Biochemist: An arginine sits in a loop near the N-terminus of our target, a glycosyl transferase from Bacillales. That loop and nearby helices form the site for an antibody Fv.

The target is: MEVRLFYRTQRDLATALNQLVDAYWQEEIKEDELIEGIKSMYEHNQEKLIKNNEFTKVVQQQSGKRRLAIVGKILEKEIG

The starting Fv is: VH: QVQLQESGPGLVKPSQTLSLTCSFSGFSLSTPLVAVGWIRQPSGKGLEWLAYIYGSDDKWYNPSLKSRLTISKDTSKNQVSLKITSVTAADTAVYFCARKGSYSFGYWGQGTLVTVSS VL: DIQMTQSTSSLSASVGDRVTITCRASQRVKSYLAWYQQKPGKAVKLLIYYASRLHSGVPSRFSGSGSGTDYTLTISSLQQEDFATYFCQQVYMENLTFGQGTKLEIK

The predicted pose of the binder on its target:
Amino acid sequence: MEVRLFYRTQRDLATALNQLVDAYWQEEIKEDELIEGIKSMYEHNQEKLIKNNEFTKVVQQQSGKRRLAIVGKILEKEIG
Amino acid sequence: QVQLQESGPGLVKPSQTLSLTCSFSGFSLSTPLVAVGWIRQPSGKGLEWLAYIYGSDDKWYNPSLKSRLTISKDTSKNQVSLKITSVTAADTAVYFCARKGSYSFGYWGQGTLVTVSS
Amino acid sequence: DIQMTQSTSSLSASVGDRVTITCRASQRVKSYLAWYQQKPGKAVKLLIYYASRLHSGVPSRFSGSGSGTDYTLTISSLQQEDFATYFCQQVYMENLTFGQGTKLEIK
């Protein structure tokens, strides 16, 4: 599954994030593809996804706890 | 088969607005993850990216030129347009439209020359 | 913004030679780099994307490599049809920037 590098808004980013995680849950993509996609979304959209060591409020509301648990685990190695 | 073709005025006088149209076939802007953009090349010089637009109307501009650029689309006509205001001789170039994926401009038109001259 | 530098503006070589064209970014671009070929009077062609992935229909004599700030395009055995100007481009940052180009002249 290919993703855009840049998203204009936190809502657009959250929508793309959800599509990527949901594709993984539906076995349409492999774990490596999920990891690369999430790292790319963070790398290019940083403060739209995480600000002050927390997911942004829009992302929290749109993506939900289950998806963000996965995203947070993947990004621990990028953030530290 | 993906094809793109530029059309433009050929000659524009200084201070006027330059208008360009990209007509394309073999794909639609309703296709996810695909954009159409504009790149220019002054004679004997390098390539300069100008703008690109998605079917969602999400737009991206070269920040050094943004105040003079407007990109727009007509998805039903398979067209993307670019306007450049207040042109000078520095805007004389071959103008290309191209289809953008995530990693590159994969398909380009042949280009159209625009000369800014009094 | 990221400046892309192709230090060689013009390069002469013979048919059959191995040719290497270099591109340096002013900061890391993490393989978000493409190579293009431009022949006079013809549309620009994509050769390589994501630093090393060959675009469909591109001959296998073309290859791309590099990481960080330093990237290369290699033509393993130069053909007459490879006379062209070659541009690198980064797609890592929002302001998409090209190198100045390297003109390959066939002796």

Structural biologist: That residue is Arg4. Target residues have no prefix, H: and L: mark the antibody's heavy and light chains, and numbering runs sequentially along each chain. Every structure and binding effect here comes from computation, not experiment.

Biochemist: H:Tyr54, in CDR-H2, rests against Arg4. Does H:Y54G make the antibody stickier?

Structural biologist: No, it is predicted to be far less sticky, with no reliable placement on the target. The ring probably supports Arg4 in a way glycine cannot. The starting design remains our template, the best so far and the base for further edits.

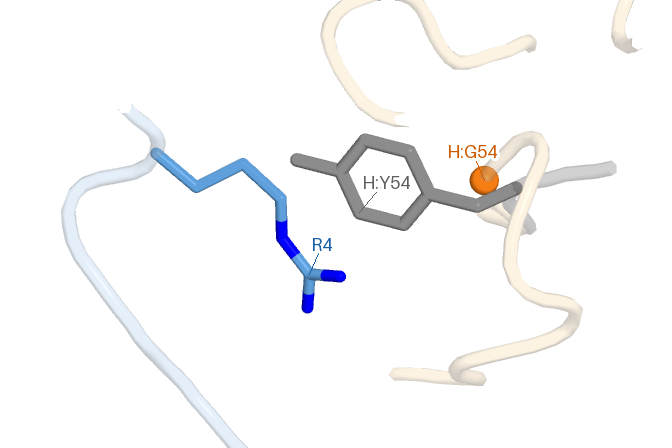
H:Y54G is overlaid on the template's pose beside Arg4, with the old side chain gray, the new residue orange and the target blue. Dashes in these pictures mark polar contacts in a single prediction; the description keeps to bonds found in a majority of the models.

Biochemist: H:Leu33, in CDR-H1, lies against Glu2, Val3 and Arg4. Does H:L33G cost us any binding?

Structural biologist: No, the predicted gain is large, and this becomes the template. Glycine only grazes those residues, but H:Val34 now meets Glu2, H:Ser56 hydrogen-bonds to Arg4, and H:Tyr103 to Glu36, although H:Trp60 leaves Tyr7. Removing bulk may let the neighbours settle closer.

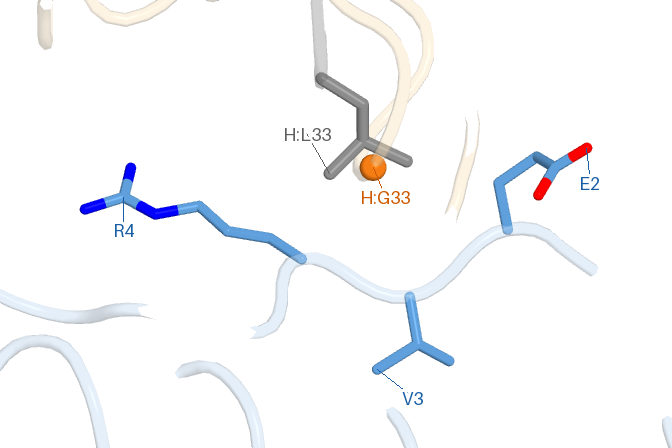
H:L33G is shown with Glu2, Val3 and Arg4.

Biochemist: H:Y54D with H:S56M changes two partners of Arg4. Is that variant tighter or looser than the template?

Structural biologist: Far looser in the prediction, with no trustworthy bound arrangement. Aspartate could attract arginine, but apparently cannot make up for losing both the ring and the serine's hydrogen bond.

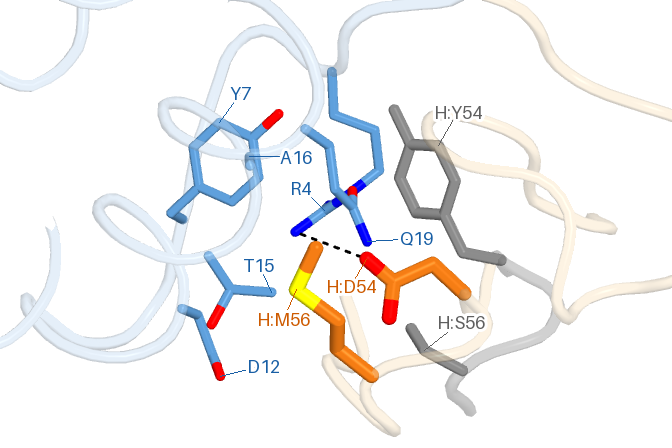
H:Y54D and H:S56M appear with target residues including Arg4, Tyr7 and Asp12.

Biochemist: H:Tyr103, in CDR-H3, hydrogen-bonds to Glu36 and Ser40. L:Tyr32, in CDR-L1, touches Leu5 and His44 and bonds to Ser40. How would you characterise H:Y103V with L:Y32D?

Structural biologist: Computed binding is severely impaired, and the complex is uncertain. Aspartate near the acidic Glu43 may be unwelcome, but the edits' effects cannot be separated.

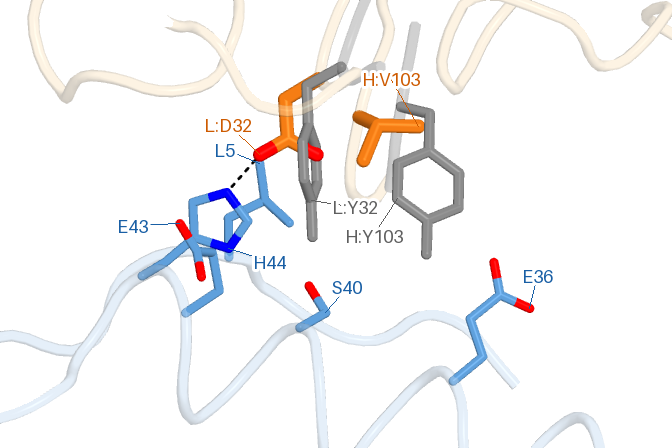
H:Y103V and L:Y32D are drawn with Leu5, Glu36, Ser40, Glu43 and His44.

Biochemist: H:Lys100, in CDR-H3, has no steady contact, while H:Tyr103 leans on Glu36 besides making those bonds. Would H:K100I with H:Y103L lose grip?

Structural biologist: No, its grip is expected to tighten, and both edits enter the template. H:Leu103 still lies against Glu36, and H:Ile100 finds no steady partner. L:Tyr32 shifts from Leu5 toward Ser40 and Glu43, while L:Lys30 loses its salt bridge to Glu43. The helical surface may fit better, though neither edit alone can be credited.

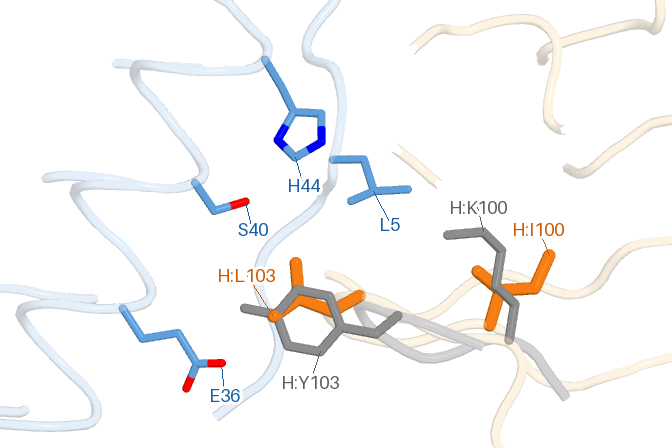
H:K100I and H:Y103L are shown with Leu5, Glu36, Ser40 and His44.

Biochemist: H:Pro32 brushes Glu2 and Gln19, and H:Tyr54 still meets Arg4. Does H:P32A with H:Y54R make it stickier?

Structural biologist: No, much less sticky as modelled, and no convincing complex emerges. An arginine facing Arg4 could repel it, and losing proline could also relax CDR-H1.

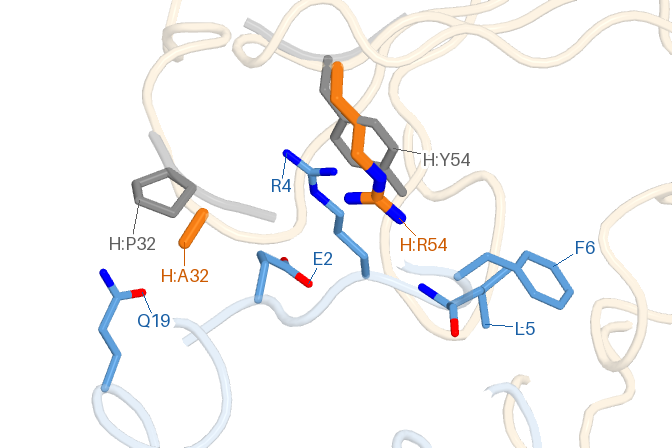
H:P32A and H:Y54R are overlaid on the template's pose near Glu2, Arg4 and Gln19.

Biochemist: H:Trp60, in CDR-H2, covers Phe6 and Arg8. L:Tyr92, in CDR-L3, now just skims Phe6, Glu43, His44 and Gln46. Does H:W60Y with L:Y92L cost anything?

Structural biologist: Yes, predicted binding falls. Yet H:Tyr60 keeps both partners and adds hydrogen bonds to Arg4 and the Phe6 backbone. L:Leu92 and L:Lys30 engage Glu43, while L:Tyr32 loses its bond there. These contacts don't readily explain the decline.

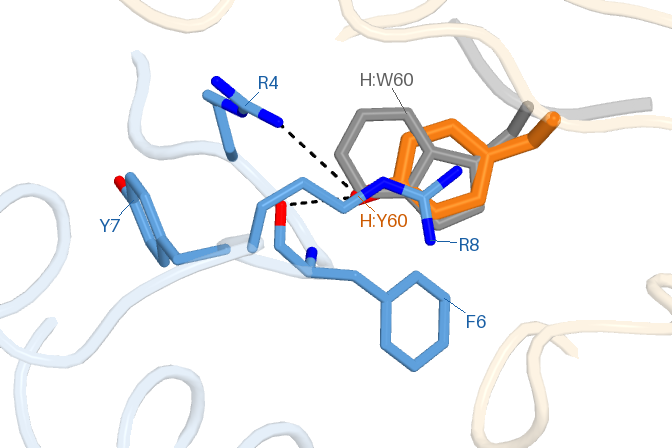
H:W60Y appears with Arg4, Phe6, Tyr7 and Arg8.

Biochemist: H:Asp58, in CDR-H2, forms a salt bridge with Arg4 but sits near the like-charged Asp12. Is H:D58G tighter or looser?

Structural biologist: Much looser, by prediction. Glycine makes no lasting contact, and H:Ser102 loses its bond to the Val3 backbone. The salt bridge seems to outweigh any repulsion from Asp12.

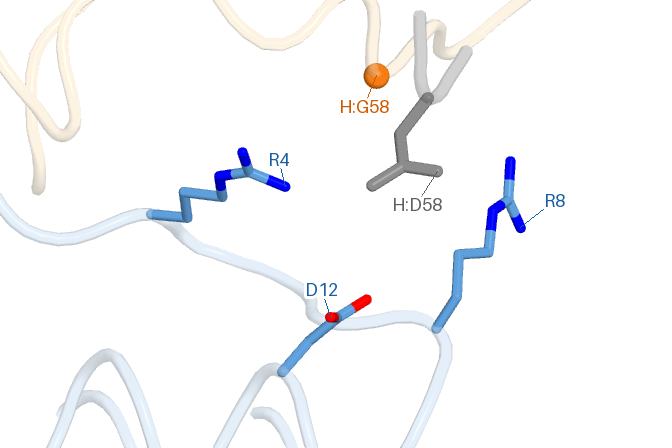
H:D58G is shown with Arg4, Arg8 and Asp12.

Biochemist: L:Tyr32 lies across Ser40, Glu43 and His44, hydrogen-bonding to Glu43. Characterise the outcome of L:Y32N.

Structural biologist: Modelled binding is impaired. Asparagine bonds to Glu43 and His44, and L:Tyr50 gains a bond to Glu43, but these apparently cannot replace the ring's broad packing.

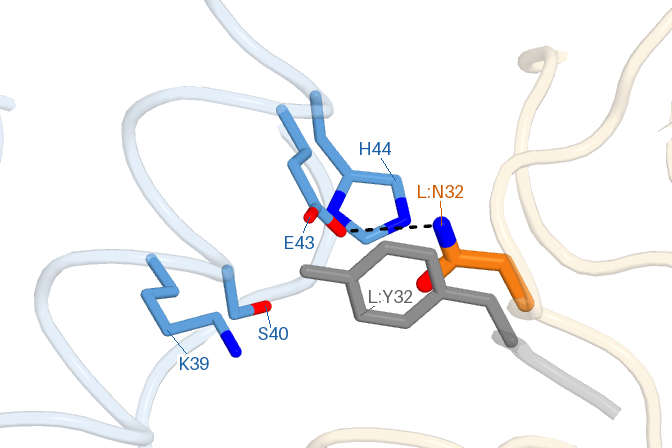
L:Y32N is drawn with Lys39, Ser40, Glu43 and His44.

Biochemist: H:Ile100 lacks a steady partner, and L:Met93, in CDR-L3, hardly reaches Phe6. Would H:I100L with L:M93K lose grip?

Structural biologist: No, the predicted grip tightens, and both edits are carried forward. H:Leu100 now nestles against Leu5, while L:Lys93 stays marginal at Phe6. Leucine's different branching may supply the reach, though neither edit is tested alone.

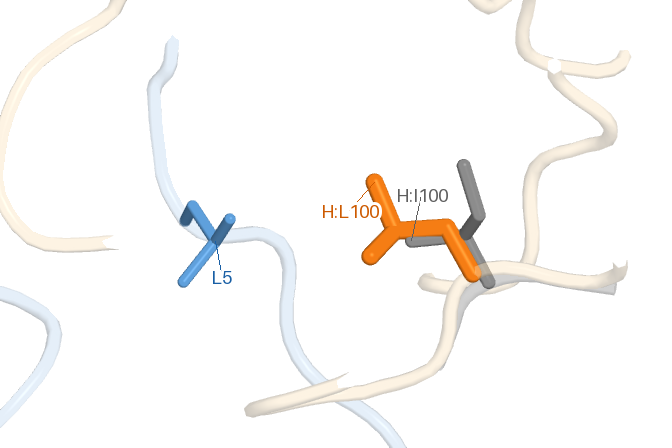
H:I100L is shown beside Leu5.

Biochemist: L:Tyr50, in CDR-L2, hydrogen-bonds to Lys39, and L:Leu96, in CDR-L3, grazes Leu5. Is the antibody stickier with L:Y50N and L:L96Y?

Structural biologist: No, it is computed to be less sticky. L:Asn50 only brushes Glu36. L:Tyr96 reaches Leu5 and Phe6, but H:Leu100 loses Leu5, and H:Asp58 gives up packing against Arg4 while gaining a salt bridge to Arg8. Crowding around Leu5 or the missing Lys39 bond could be responsible.

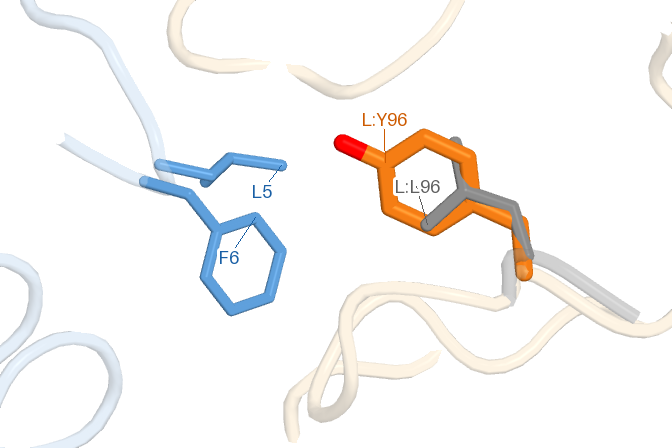
L:L96Y appears with Leu5 and Phe6.

Biochemist: H:Ser102, in CDR-H3, hydrogen-bonds to Glu2 and the Val3 backbone, and H:Tyr54 flanks Arg4. Does H:Y54W with H:S102L cost binding?

Structural biologist: Yes, a large loss is predicted, with no dependable docking. Leucine lacks serine's hydroxyl, and either larger side chain might crowd the target loop.

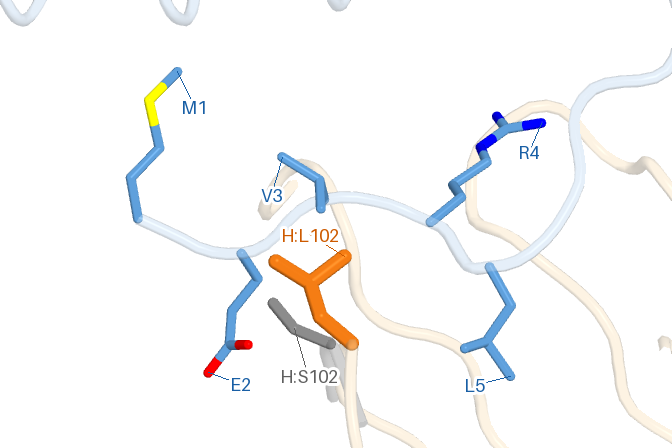
H:S102L is overlaid on the template's pose beside Met1 through Leu5.

Biochemist: Return to L:Tyr32, against Ser40, Glu43 and His44. Is L:Y32L tighter or looser than the template?

Structural biologist: Looser, as modelled. Leucine keeps contact with Glu43 and His44 but loses Ser40 and the hydrogen bond, and L:Tyr50 releases Lys39. Together with the asparagine variant, this suggests the site prefers packing and polarity in one side chain.

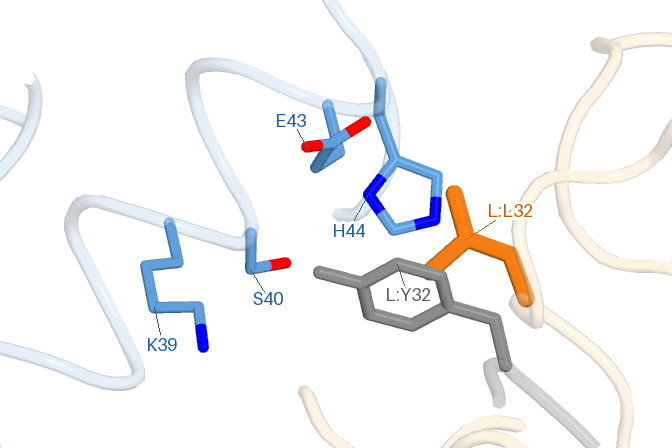
L:Y32L is shown with Lys39, Ser40, Glu43 and His44.

Biochemist: H:Y54R with H:D58E replaces the ring against Arg4 and lengthens its salt-bridge partner. How would you characterise that?

Structural biologist: Predicted binding is greatly impaired, and the placement is too uncertain to read contacts. Glutamate preserves the charge, so I suspect the tyrosine replacement, though the extra length may matter too.

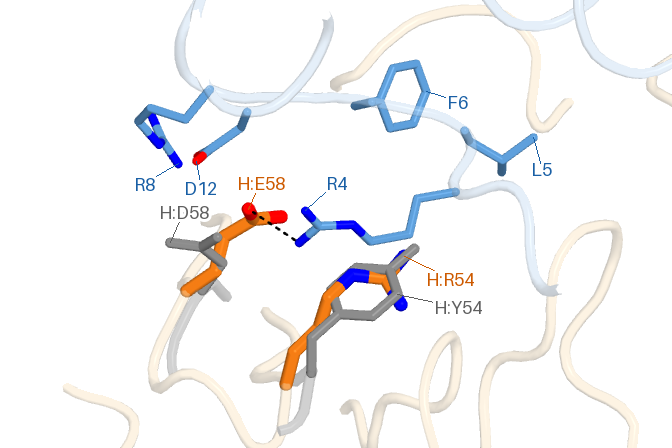
H:Y54R and H:D58E appear with target residues including Arg4, Arg8 and Asp12.

Biochemist: H:Trp60 still covers Phe6 and Arg8. Would H:W60L loosen the grip?

Structural biologist: No, the expected grip is about the same, and the template keeps tryptophan. Leucine scarcely meets Phe6, and the H:Lys59 backbone loses its bond to Arg8. A new salt bridge between H:Asp58 and Arg8 may compensate.

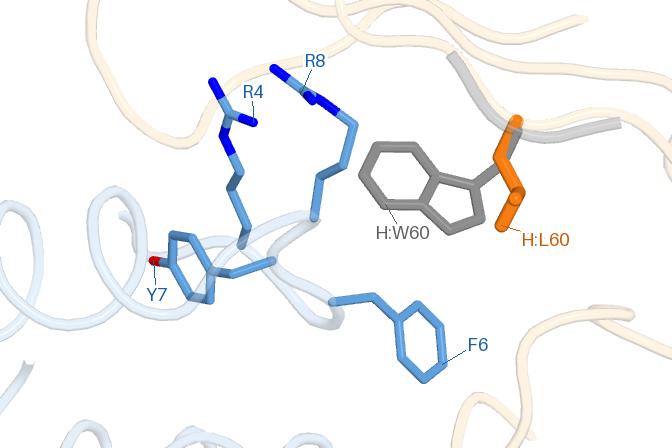
H:W60L is drawn with Arg4, Phe6, Tyr7 and Arg8.

Biochemist: With H:Tyr54 against Arg4 and L:Leu96 just reaching Leu5, does H:Y54F plus L:L96I make it stickier?

Structural biologist: No, it is predicted to be far less sticky, without a credible bound structure. The tyrosine hydroxyl may matter, although the template's contacts don't show why, and isoleucine could share the blame.

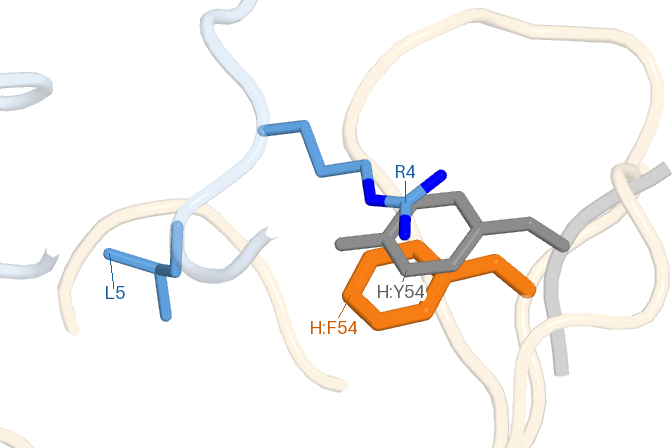
H:Y54F is overlaid on the template's pose beside Arg4 and Leu5.

Biochemist: Which design ranks highest overall?

Structural biologist: The template carrying H:L33G, H:K100L, H:Y103L and L:M93K relative to the start. It has a confidently modelled interface and far better predicted binding than the starting Fv.

Its sequence is: VH: QVQLQESGPGLVKPSQTLSLTCSFSGFSLSTPGVAVGWIRQPSGKGLEWLAYIYGSDDKWYNPSLKSRLTISKDTSKNQVSLKITSVTAADTAVYFCARLGSLSFGYWGQGTLVTVSS VL: DIQMTQSTSSLSASVGDRVTITCRASQRVKSYLAWYQQKPGKAVKLLIYYASRLHSGVPSRFSGSGSGTDYTLTISSLQQEDFATYFCQQVYKENLTFGQGTKLEIK

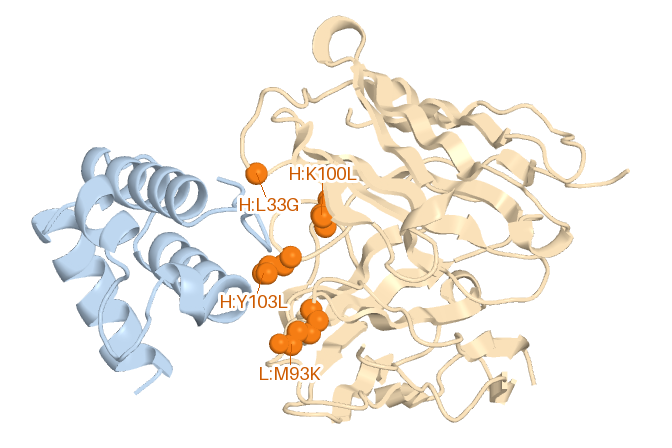
The final complex shows the target in pale blue and the antibody in pale orange, with side chains that differ from the start as orange spheres.

Biochemist: So what does this target want from a binder?

Structural biologist: The predictions favor surrounding Arg4 with the ring of H:Tyr54, the charge of H:Asp58 and a hydrogen bond from H:Ser56. Along that same target loop, they favor glycine at H:33 to leave room, and retain small, polar H:Ser102 at Glu2 and Val3. On the helical surface, they prefer L:Tyr32, which both packs and hydrogen-bonds. Leucines at H:100 and H:103 suit Leu5 and Glu36, although the evidence for them, as for H:Ser102, comes from paired edits. H:60 tolerates leucine as well as tryptophan.

They argue against replacing H:Tyr54, since every variant lacking it fares far worse, though only glycine is tested alone. They also disfavor bulk at H:33, removing the acid at H:58 and shrinking L:Tyr32. Extra hydrogen bonds alone do not guarantee better predicted binding.